# Substitutions in a nanobody against a winged helix-turn-helix regulator

The nanobody covers a helical face and the neighbouring strands of a winged helix-turn-helix transcriptional regulator from Micrococcaceae. The helical face mixes leucine and isoleucine with polar side chains, while the strands present lysine, arginine and tyrosine. All structures and changes in binding described here are computed, not measured.

Target sequence: MHMLEVLEVAAEPTRKRLVQLLGSGERTVTELARHFPVSRSAISQHLLLLIEAGLLDARKDGRQRYYSLTRAGIARLKKETESFWNTELDLLAAEASQLAAGGQPTASPMAHPGEQP

Starting nanobody sequence: QWQLVESGGGLVQAGGSLRLSCTASGRPLRKLLVGWYRQTAGNEREWVAYIDPDGDTDYADSVKGRFTISRDNAKNTVYLQMNSLKPEDTAVYYCAATLDDEDGKPAPEEVGSWGQGTPVTVSS

The two are predicted to dock like this:
């Protein structure tokens, strides 16, 4: 298993949609499954992978169990996504500088938090 | 992938006992609601019992007091202890798992696929 656990687990199309649906608040598995043309058991398998990755957790309220995104899981997903794109942006910036090799004297550095380790 | 395998069925005399096992491979059962279902020839599957992640259980009226569901997370297995068996308990027994919610157990139609099951025959 690769060390990009949360991003890789969340990138599968069904799990990505599940994460998006949970962005607006907690839901039951029955509520989530209504959005898909597959069984509740199939959706449960996807949600379990998200729980194992630390992106979801559950709370019980009476006879109901609600699933929600965890703060730690969302923070880790953001960090993994930013790390991936910072590499791609650095490559694009280098390529753009080569293409703009017409001697442009003004360069405004793009400051991003975390771009410098 | 996540698969459940039923075992422990067989032929037993009325009044006897059997213990069925539902074992998962590839994923832990400890966070899942696990249910037992059964099907007699020519009939629809019916719910028998469930155990949820908190260890809460429930049973169909026809089996209350005779069947006990339990969980062994170290073996990734759910058991159905069937005591005081009757000929009407003759069926193929299946297990299924889902995340728990308001209704607890899924209806049989909500189960996406079934294993082979484990046949139980109770002779009089």
């Amino acid at each position: 298993m690769h060390m990009l656990e949360v991003l890789e687990v969340a990138a599968e199309p069904t799990r990505k949609r599940l994460v998006q649906l949970l962005g607006s608040g907690e839901r039951t598995v029955t509520e989530l499954a209504r959005h898909f043309p597959v069984s509740r058991s199939a959706i449960s398998q996807h949600l379990l992978l998200l729980i194992e990755a630390g992106l979801l957790d559950a709370r019980k309220d009476g006879r109901q169990r609600y699933y929600s995104l965890t703060r730690a899981g969302i923070a880790r997903l953001k960090k993994e996504t930013e790390s991936f794109w910072n590499t791609e942006l650095d490559l694009l910036a280098a390529e753009a500088s080569q293409l703009a090799a017409g001697g442009q004297p003004t360069a405004s550095p793009m400051a991003h938090p975390g771009e410098q380790p | 992938q996540w698969q459940l395998v039923e075992s422990g069925g067989g032929l037993v005399q009325a009044g006897g006992s059997l213990r069925l096992s539902c074992t998962a491979s590839g994923r832990p059962l400890r966070k899942l609601l696990v249910g037992w279902y059964r099907q007699t020839a020519g009939n629809e599957r019916e719910w028998v019992a469930y155990i949820d992640p908190d260890g809460d259980t429930d049973y169909a009226d026809s089996v209350k007091g005779r069947f006990t569901i339990s969980r062994d997370n170290a073996k990734n297995t759910v058991y159905l202890q069937m005591n005081s068996l009757k000929p009407e308990d003759t069926a193929v027994y299946y297990c299924a798992a889902t995340l728990d919610d308001e209704d607890g157990k899924p209806a049989p139609e909500e189960v996406g696929s079934w294993g082979q099951g484990t046949p139980v025959t109770v002779s009089s």

Residues are numbered sequentially along each chain, not by an antibody scheme.

In the starting model, the binder's CDR1 loop lies against target Leu48, Leu49, Ile51 and Glu52. Aspartates in CDR2 pair with target Lys60 and Arg65, and CDR3 reaches both the helices and the strands. Each step is compared with the baseline, the best design up to that point.

## Step 1: leucine 32 to isoleucine and proline 53 to glutamate

This pair of substitutions is predicted to be harmful. In the baseline, binder Leu32 rests on target Leu48, and binder Pro53 on target Arg65. The variant cannot be placed reliably on the target, so its contacts are unknown and neither substitution can be singled out. The starting design remains the baseline.

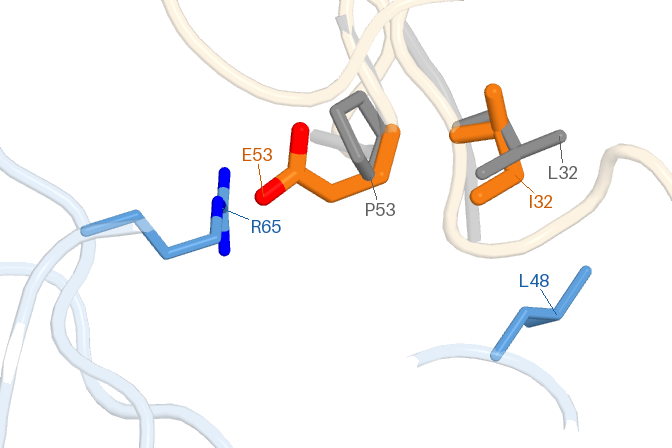
Leucine 32 to isoleucine and proline 53 to glutamate are laid onto the earlier pose, with old side chains gray, new ones orange, and target Leu48 and Arg65 blue. In every panel, a dashed line is a polar contact in that particular model; the description keeps to bonds found in a majority of the models.

## Step 2: valine 111 to glutamine

Glutamine is predicted to be harmless but no improvement, and it is not kept. Both side chains only graze target Ser41, which may be why their difference in polarity matters little. Contacts appear elsewhere, including a salt bridge from binder Lys31 to target Asp57, without moving the ranking.

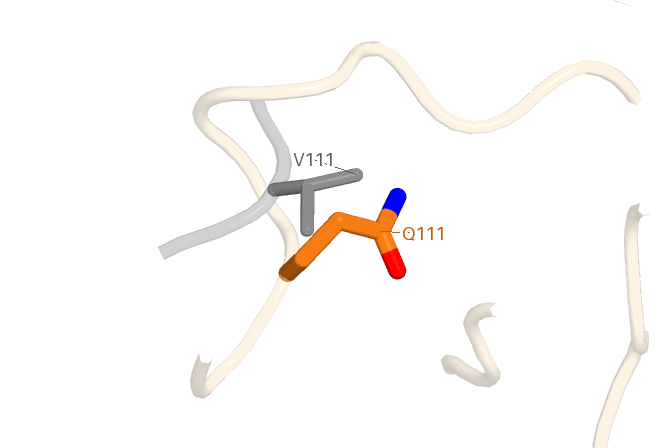
Valine 111 to glutamine is shown with the old binder laid onto the new pose and no target residue near enough to draw.

## Step 3: aspartate 52 to tryptophan

The tryptophan variant is predicted to bind worse and is dropped. Binder Asp52 forms a salt bridge with target Lys60, whereas tryptophan is uncharged and much bulkier. Either difference could be responsible, but the variant has no dependable pose in which to check.

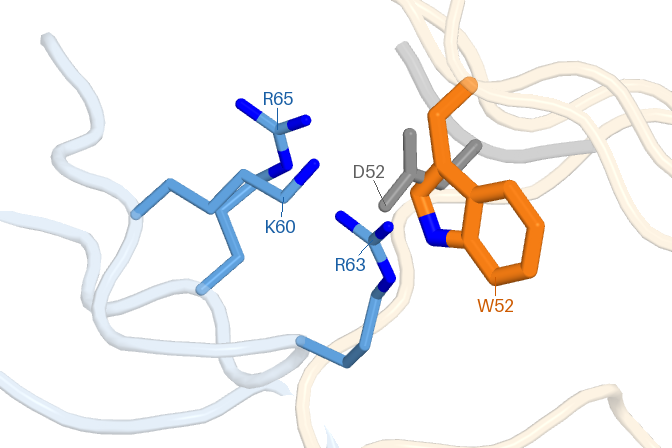
Aspartate 52 to tryptophan is shown beside target Lys60, Arg63 and Arg65.

## Step 4: glutamate 102 to glycine and glycine 112 to phenylalanine

Together these substitutions come out ahead in the prediction, and both enter the baseline. Binder Gly112 hardly reaches the target, but Phe112 lies against target Ser44, Gln45 and Leu48. Binder Glu102 hydrogen-bonds to target Gln64, while Gly102 only brushes that region. Next door, binder Asp101 gains hydrogen bonds to the backbone of target Val29 and Arg65.

The ring plausibly covers exposed helix surface, and the flexible glycine may let the loop settle. Because they arrive together, the credit cannot be divided.

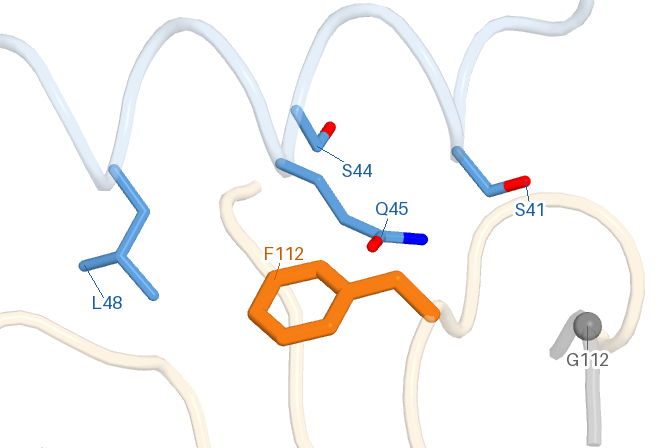
Glycine 112 to phenylalanine is shown with target Ser41, Ser44, Gln45 and Leu48, the old binder laid onto the new pose.

## Step 5: glycine 102 to tryptophan

This variant scores far below the baseline, so glycine stays. Binder Trp102 finds no lasting contact where glycine at least skimmed the target. Backbone hydrogen bonds also disappear between binder Asp100 and target Tyr67, and between binder Asp101 and target Arg65. The large side chain probably disturbs the loop shape that those neighbours need.

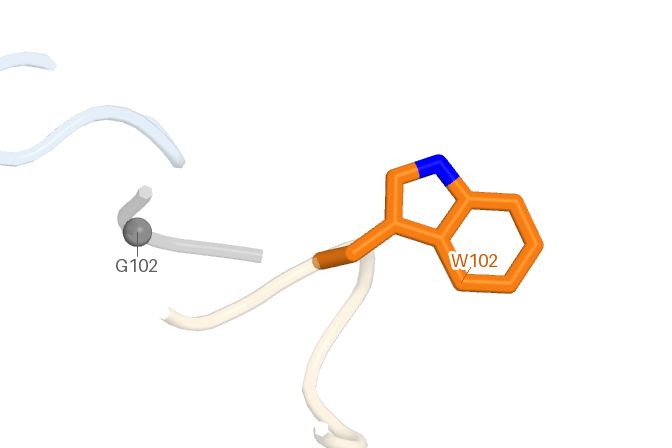
Glycine 102 to tryptophan is shown with the old binder laid onto the new pose and no target residue within drawing range.

## Step 6: aspartate 52 to tyrosine

Tyrosine is predicted to be very harmful and is not carried forward. In the current baseline, binder Asp52 pairs with both Lys60 and Arg65 of the target. A neutral hydroxyl can hydrogen-bond but cannot replace that charge. As with tryptophan, no trustworthy pose emerges, so lost charge and added bulk are only likely causes.

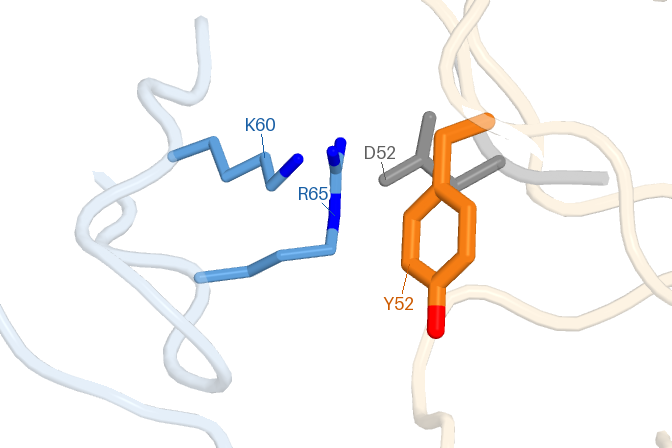
Aspartate 52 to tyrosine is shown beside target Lys60 and Arg65.

## Step 7: leucine 32 to isoleucine and proline 53 to glycine

The double substitution ranks far lower, leaving the baseline unchanged. The original residues touch target Leu48 and Arg65, respectively, and the variant's placement is too uncertain to read. Isoleucine branches closer to the backbone than leucine, and glycine removes proline's ring and rigidity. Since isoleucine is also present in step 1, it could contribute to both losses.

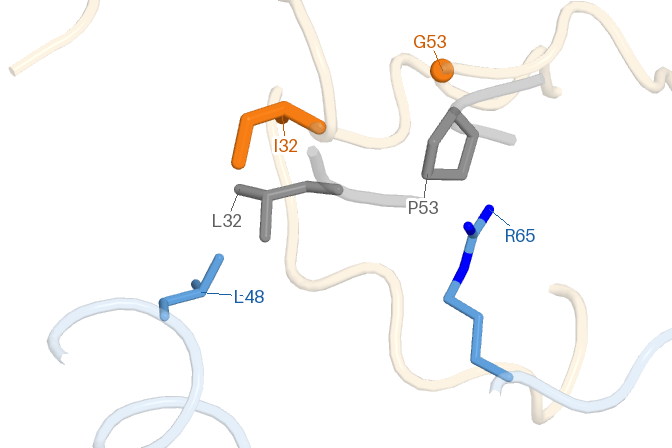
Leucine 32 to isoleucine and proline 53 to glycine are shown with target Leu48 and Arg65.

## Step 8: proline 28 to arginine and aspartate 101 to tryptophan

The prediction puts this pair about level with the baseline, and neither is kept. Binder Pro28 lightly touches target Glu52, while Arg28 finds no stable partner. Binder Asp101 hydrogen-bonds to target Val29, Thr30 and Arg65, whereas Trp101 leans on target Arg63.

Elsewhere, binder Asp58 gains a salt bridge with target Arg63, and binder Asp100 loses its bridge with target Arg65. Such gains and losses may roughly cancel.

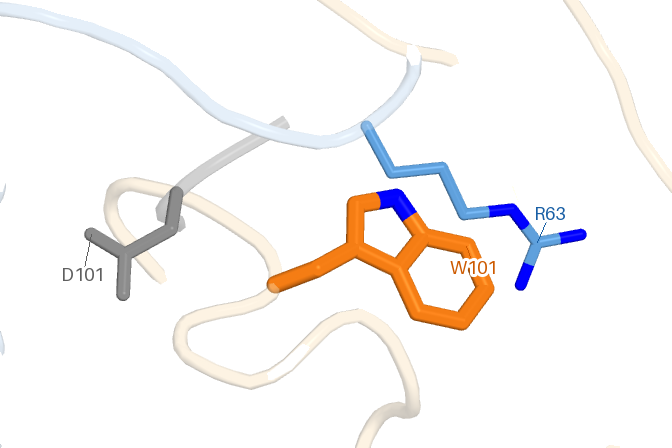
Aspartate 101 to tryptophan is shown with target Arg63, the old binder laid onto the new pose.

## Step 9: aspartate 101 to leucine and phenylalanine 112 to glutamine

This combination comes out behind in the prediction and is set aside. Binder Leu101 trades the aspartate's hydrogen bonds for packing against target Val29 and Arg40. Binder Gln112 keeps contact with target Gln45 but gives up Ser44 and Leu48.

Binder Lys31 and Leu99 also lose target Ile51, and binder Leu32 loses target Leu48. Poorer coverage of the hydrophobic patch is a reasonable explanation, though either substitution could contribute.

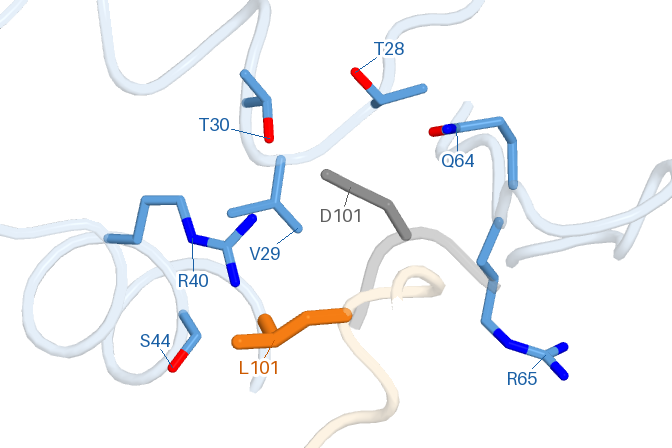
Aspartate 101 to leucine is shown among target residues including Val29, Thr30, Arg40 and Arg65.

## Step 10: aspartate 101 to glutamine

With glutamine the nanobody is predicted to bind worse, so aspartate stays. The hydrogen bonds to target Val29, Thr30 and Arg65 give way to a glancing contact with target Arg40. Glutamine is polar, but it is longer and neutral, and it does not reproduce the aspartate's interactions.

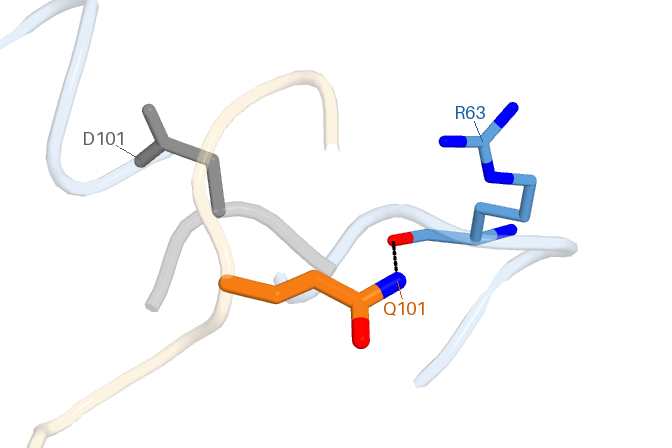
Aspartate 101 to glutamine is shown with target Arg63, the old binder laid onto the new pose.

## Step 11: aspartate 101 to phenylalanine

Phenylalanine is predicted to be harmless, with no gain to carry forward. Like glutamine, it loses the aspartate's hydrogen bonds and only grazes target Arg40. Binder Asp100 rearranges its contacts, gaining target Val29, changing how it bonds to target Tyr67 and losing its salt bridge with target Arg65.

Losing the bonds of binder Asp101 is therefore not always costly. Its neighbour may compensate, but the contacts do not clearly explain why phenylalanine is tolerated and glutamine is not.

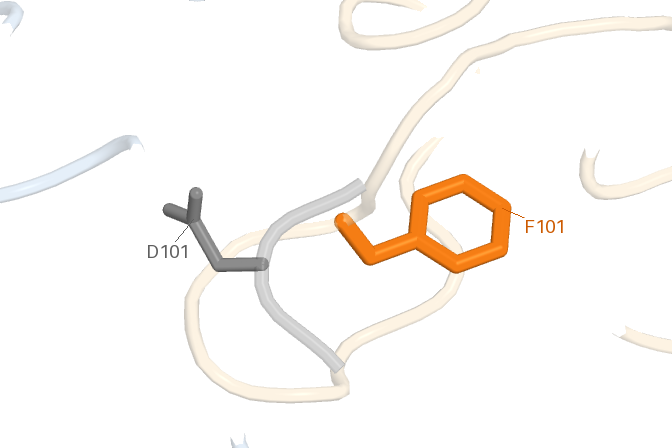
Aspartate 101 to phenylalanine is shown with the old binder laid onto the new pose and no target residue close enough to appear.

## Step 12: lysine 31 to tyrosine

This substitution is predicted to be helpful and joins the baseline. Binder Lys31 touches target Ile51 and forms a salt bridge with target Asp57. Tyr31 gives up the bridge but covers target Leu48 as well as Ile51. A broad ring over these hydrophobic side chains seems to be worth more than the charge pair.

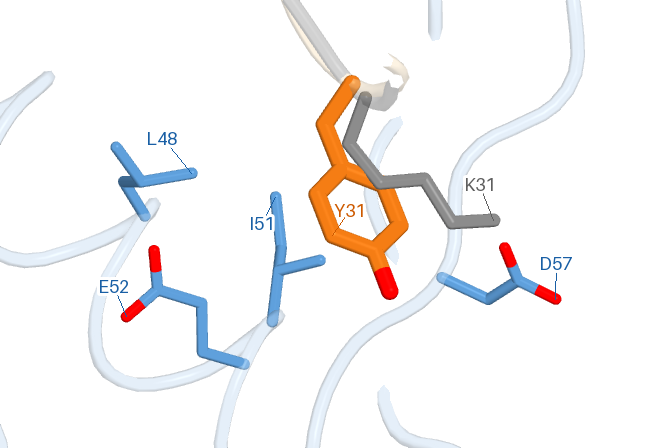
Lysine 31 to tyrosine is shown with target Leu48, Ile51, Glu52 and Asp57.

## Step 13: proline 53 to glutamate

On its own, this substitution scores far below the baseline, and proline is retained. Binder Pro53 rests against target Arg65, while Glu53 forms a salt bridge with it. Meanwhile, binder Asp54 switches from target Arg65 to Lys60, and binder Asp100 loses its backbone hydrogen bond to target Tyr67.

New salt bridges, here and elsewhere, do not rescue the variant. Proline may hold CDR2 in a shape that suits the surrounding aspartates.

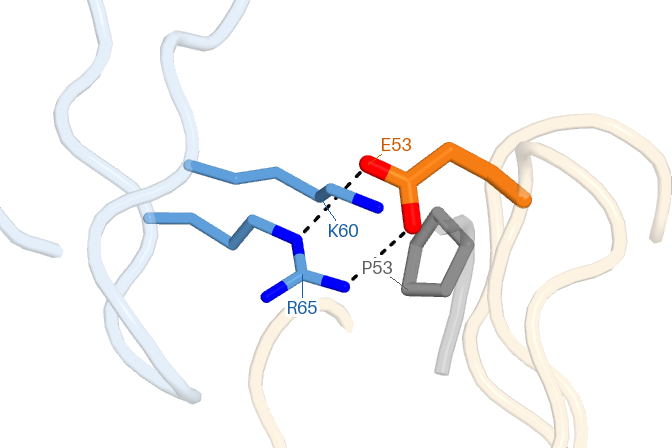
Proline 53 to glutamate is shown beside target Lys60 and Arg65.

## Step 14: aspartate 52 to glutamate

The glutamate variant is predicted to bind far worse and is dropped. Binder Glu52 keeps the salt bridges with target Lys60 and Arg65. However, binder Pro53 no longer sits against target Arg65, and binder Asp101 loses its packing with target Thr30. The extra methylene group may push the surfaces out of register, suggesting that length matters here even when charge is preserved.

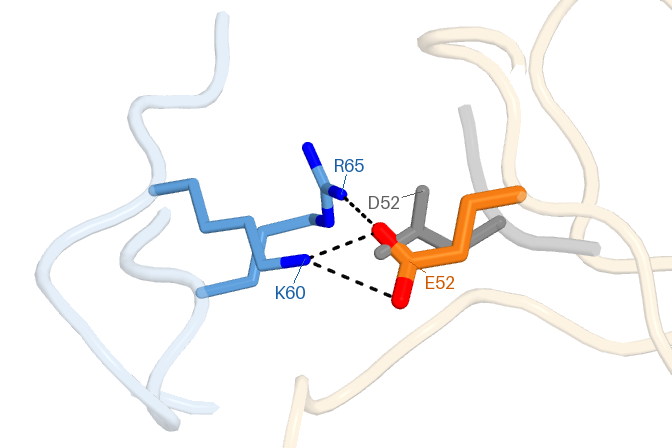
Aspartate 52 to glutamate is shown beside target Lys60 and Arg65.

## Step 15: valine 111 to tyrosine

The tyrosine variant ranks higher and becomes the baseline. Binder Tyr111, like valine, only skims target Ser41. The gains lie elsewhere: binder Arg27 meets target Leu49, and binder Glu110 forms a salt bridge with target Arg40. Tyrosine may support CDR3 in a way that valine and glutamine do not, but its own target contact does not explain the result.

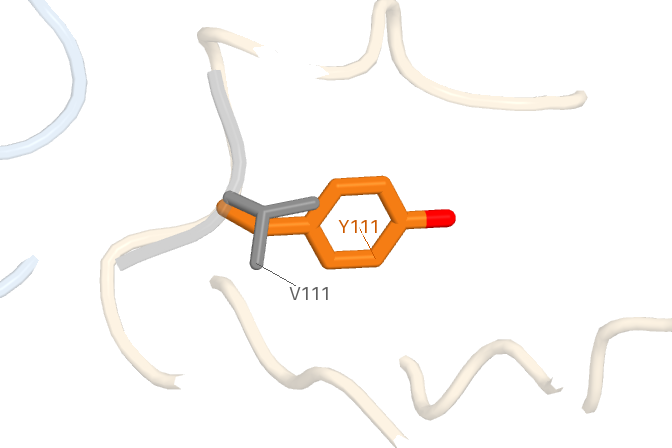
Valine 111 to tyrosine is shown with no target residue near enough to draw.

## The resulting design

The best design combines lysine 31 to tyrosine, glutamate 102 to glycine, valine 111 to tyrosine and glycine 112 to phenylalanine. It ranks far above the start, and its interface is predicted with confidence.

Final nanobody sequence: QWQLVESGGGLVQAGGSLRLSCTASGRPLRYLLVGWYRQTAGNEREWVAYIDPDGDTDYADSVKGRFTISRDNAKNTVYLQMNSLKPEDTAVYYCAATLDDGDGKPAPEEYFSWGQGTPVTVSS

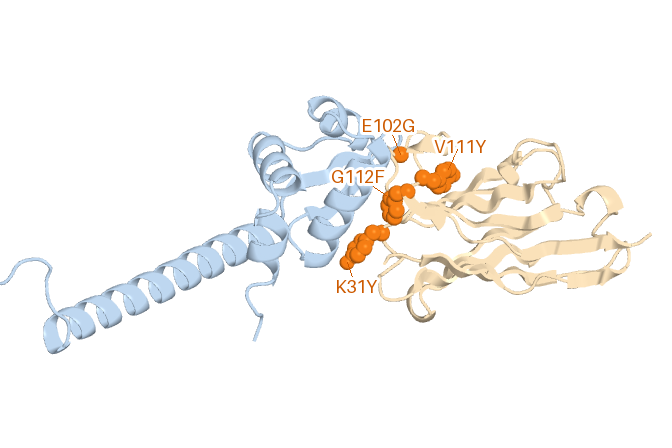
The whole final complex is shown with the target pale blue, the binder pale orange and the side chains that differ from the start as orange spheres.

## What this target wants from a binder

On the helical face, the predictions favor hydrophobic and aromatic coverage. Binder Tyr31, Leu32, Leu99 and Phe112 gather around target Leu48 and Ile51. Salt bridges flank them, from binder Arg27 to target Glu52 and from binder Glu110 to target Arg40. Of these binder residues, only Tyr31 has its benefit isolated by a single substitution.

At target Lys60 and Arg65, the predictions favor short acidic side chains in a precise arrangement: binder Asp52, Asp54 and Asp56 around Pro53, joined by Asp100. Aromatic rings or even glutamate at binder position 52 are best avoided, as is glutamate at 53.

In CDR3, they favor glycine over bulky tryptophan at position 102, and tyrosine at 111 despite its slight target contact. Binder position 101 accepts a hydrogen-bonding aspartate or an aromatic ring, but fares worse with glutamine. Throughout, an added salt bridge is no guarantee of better predicted binding, especially when neighbouring packing or backbone hydrogen bonds are lost.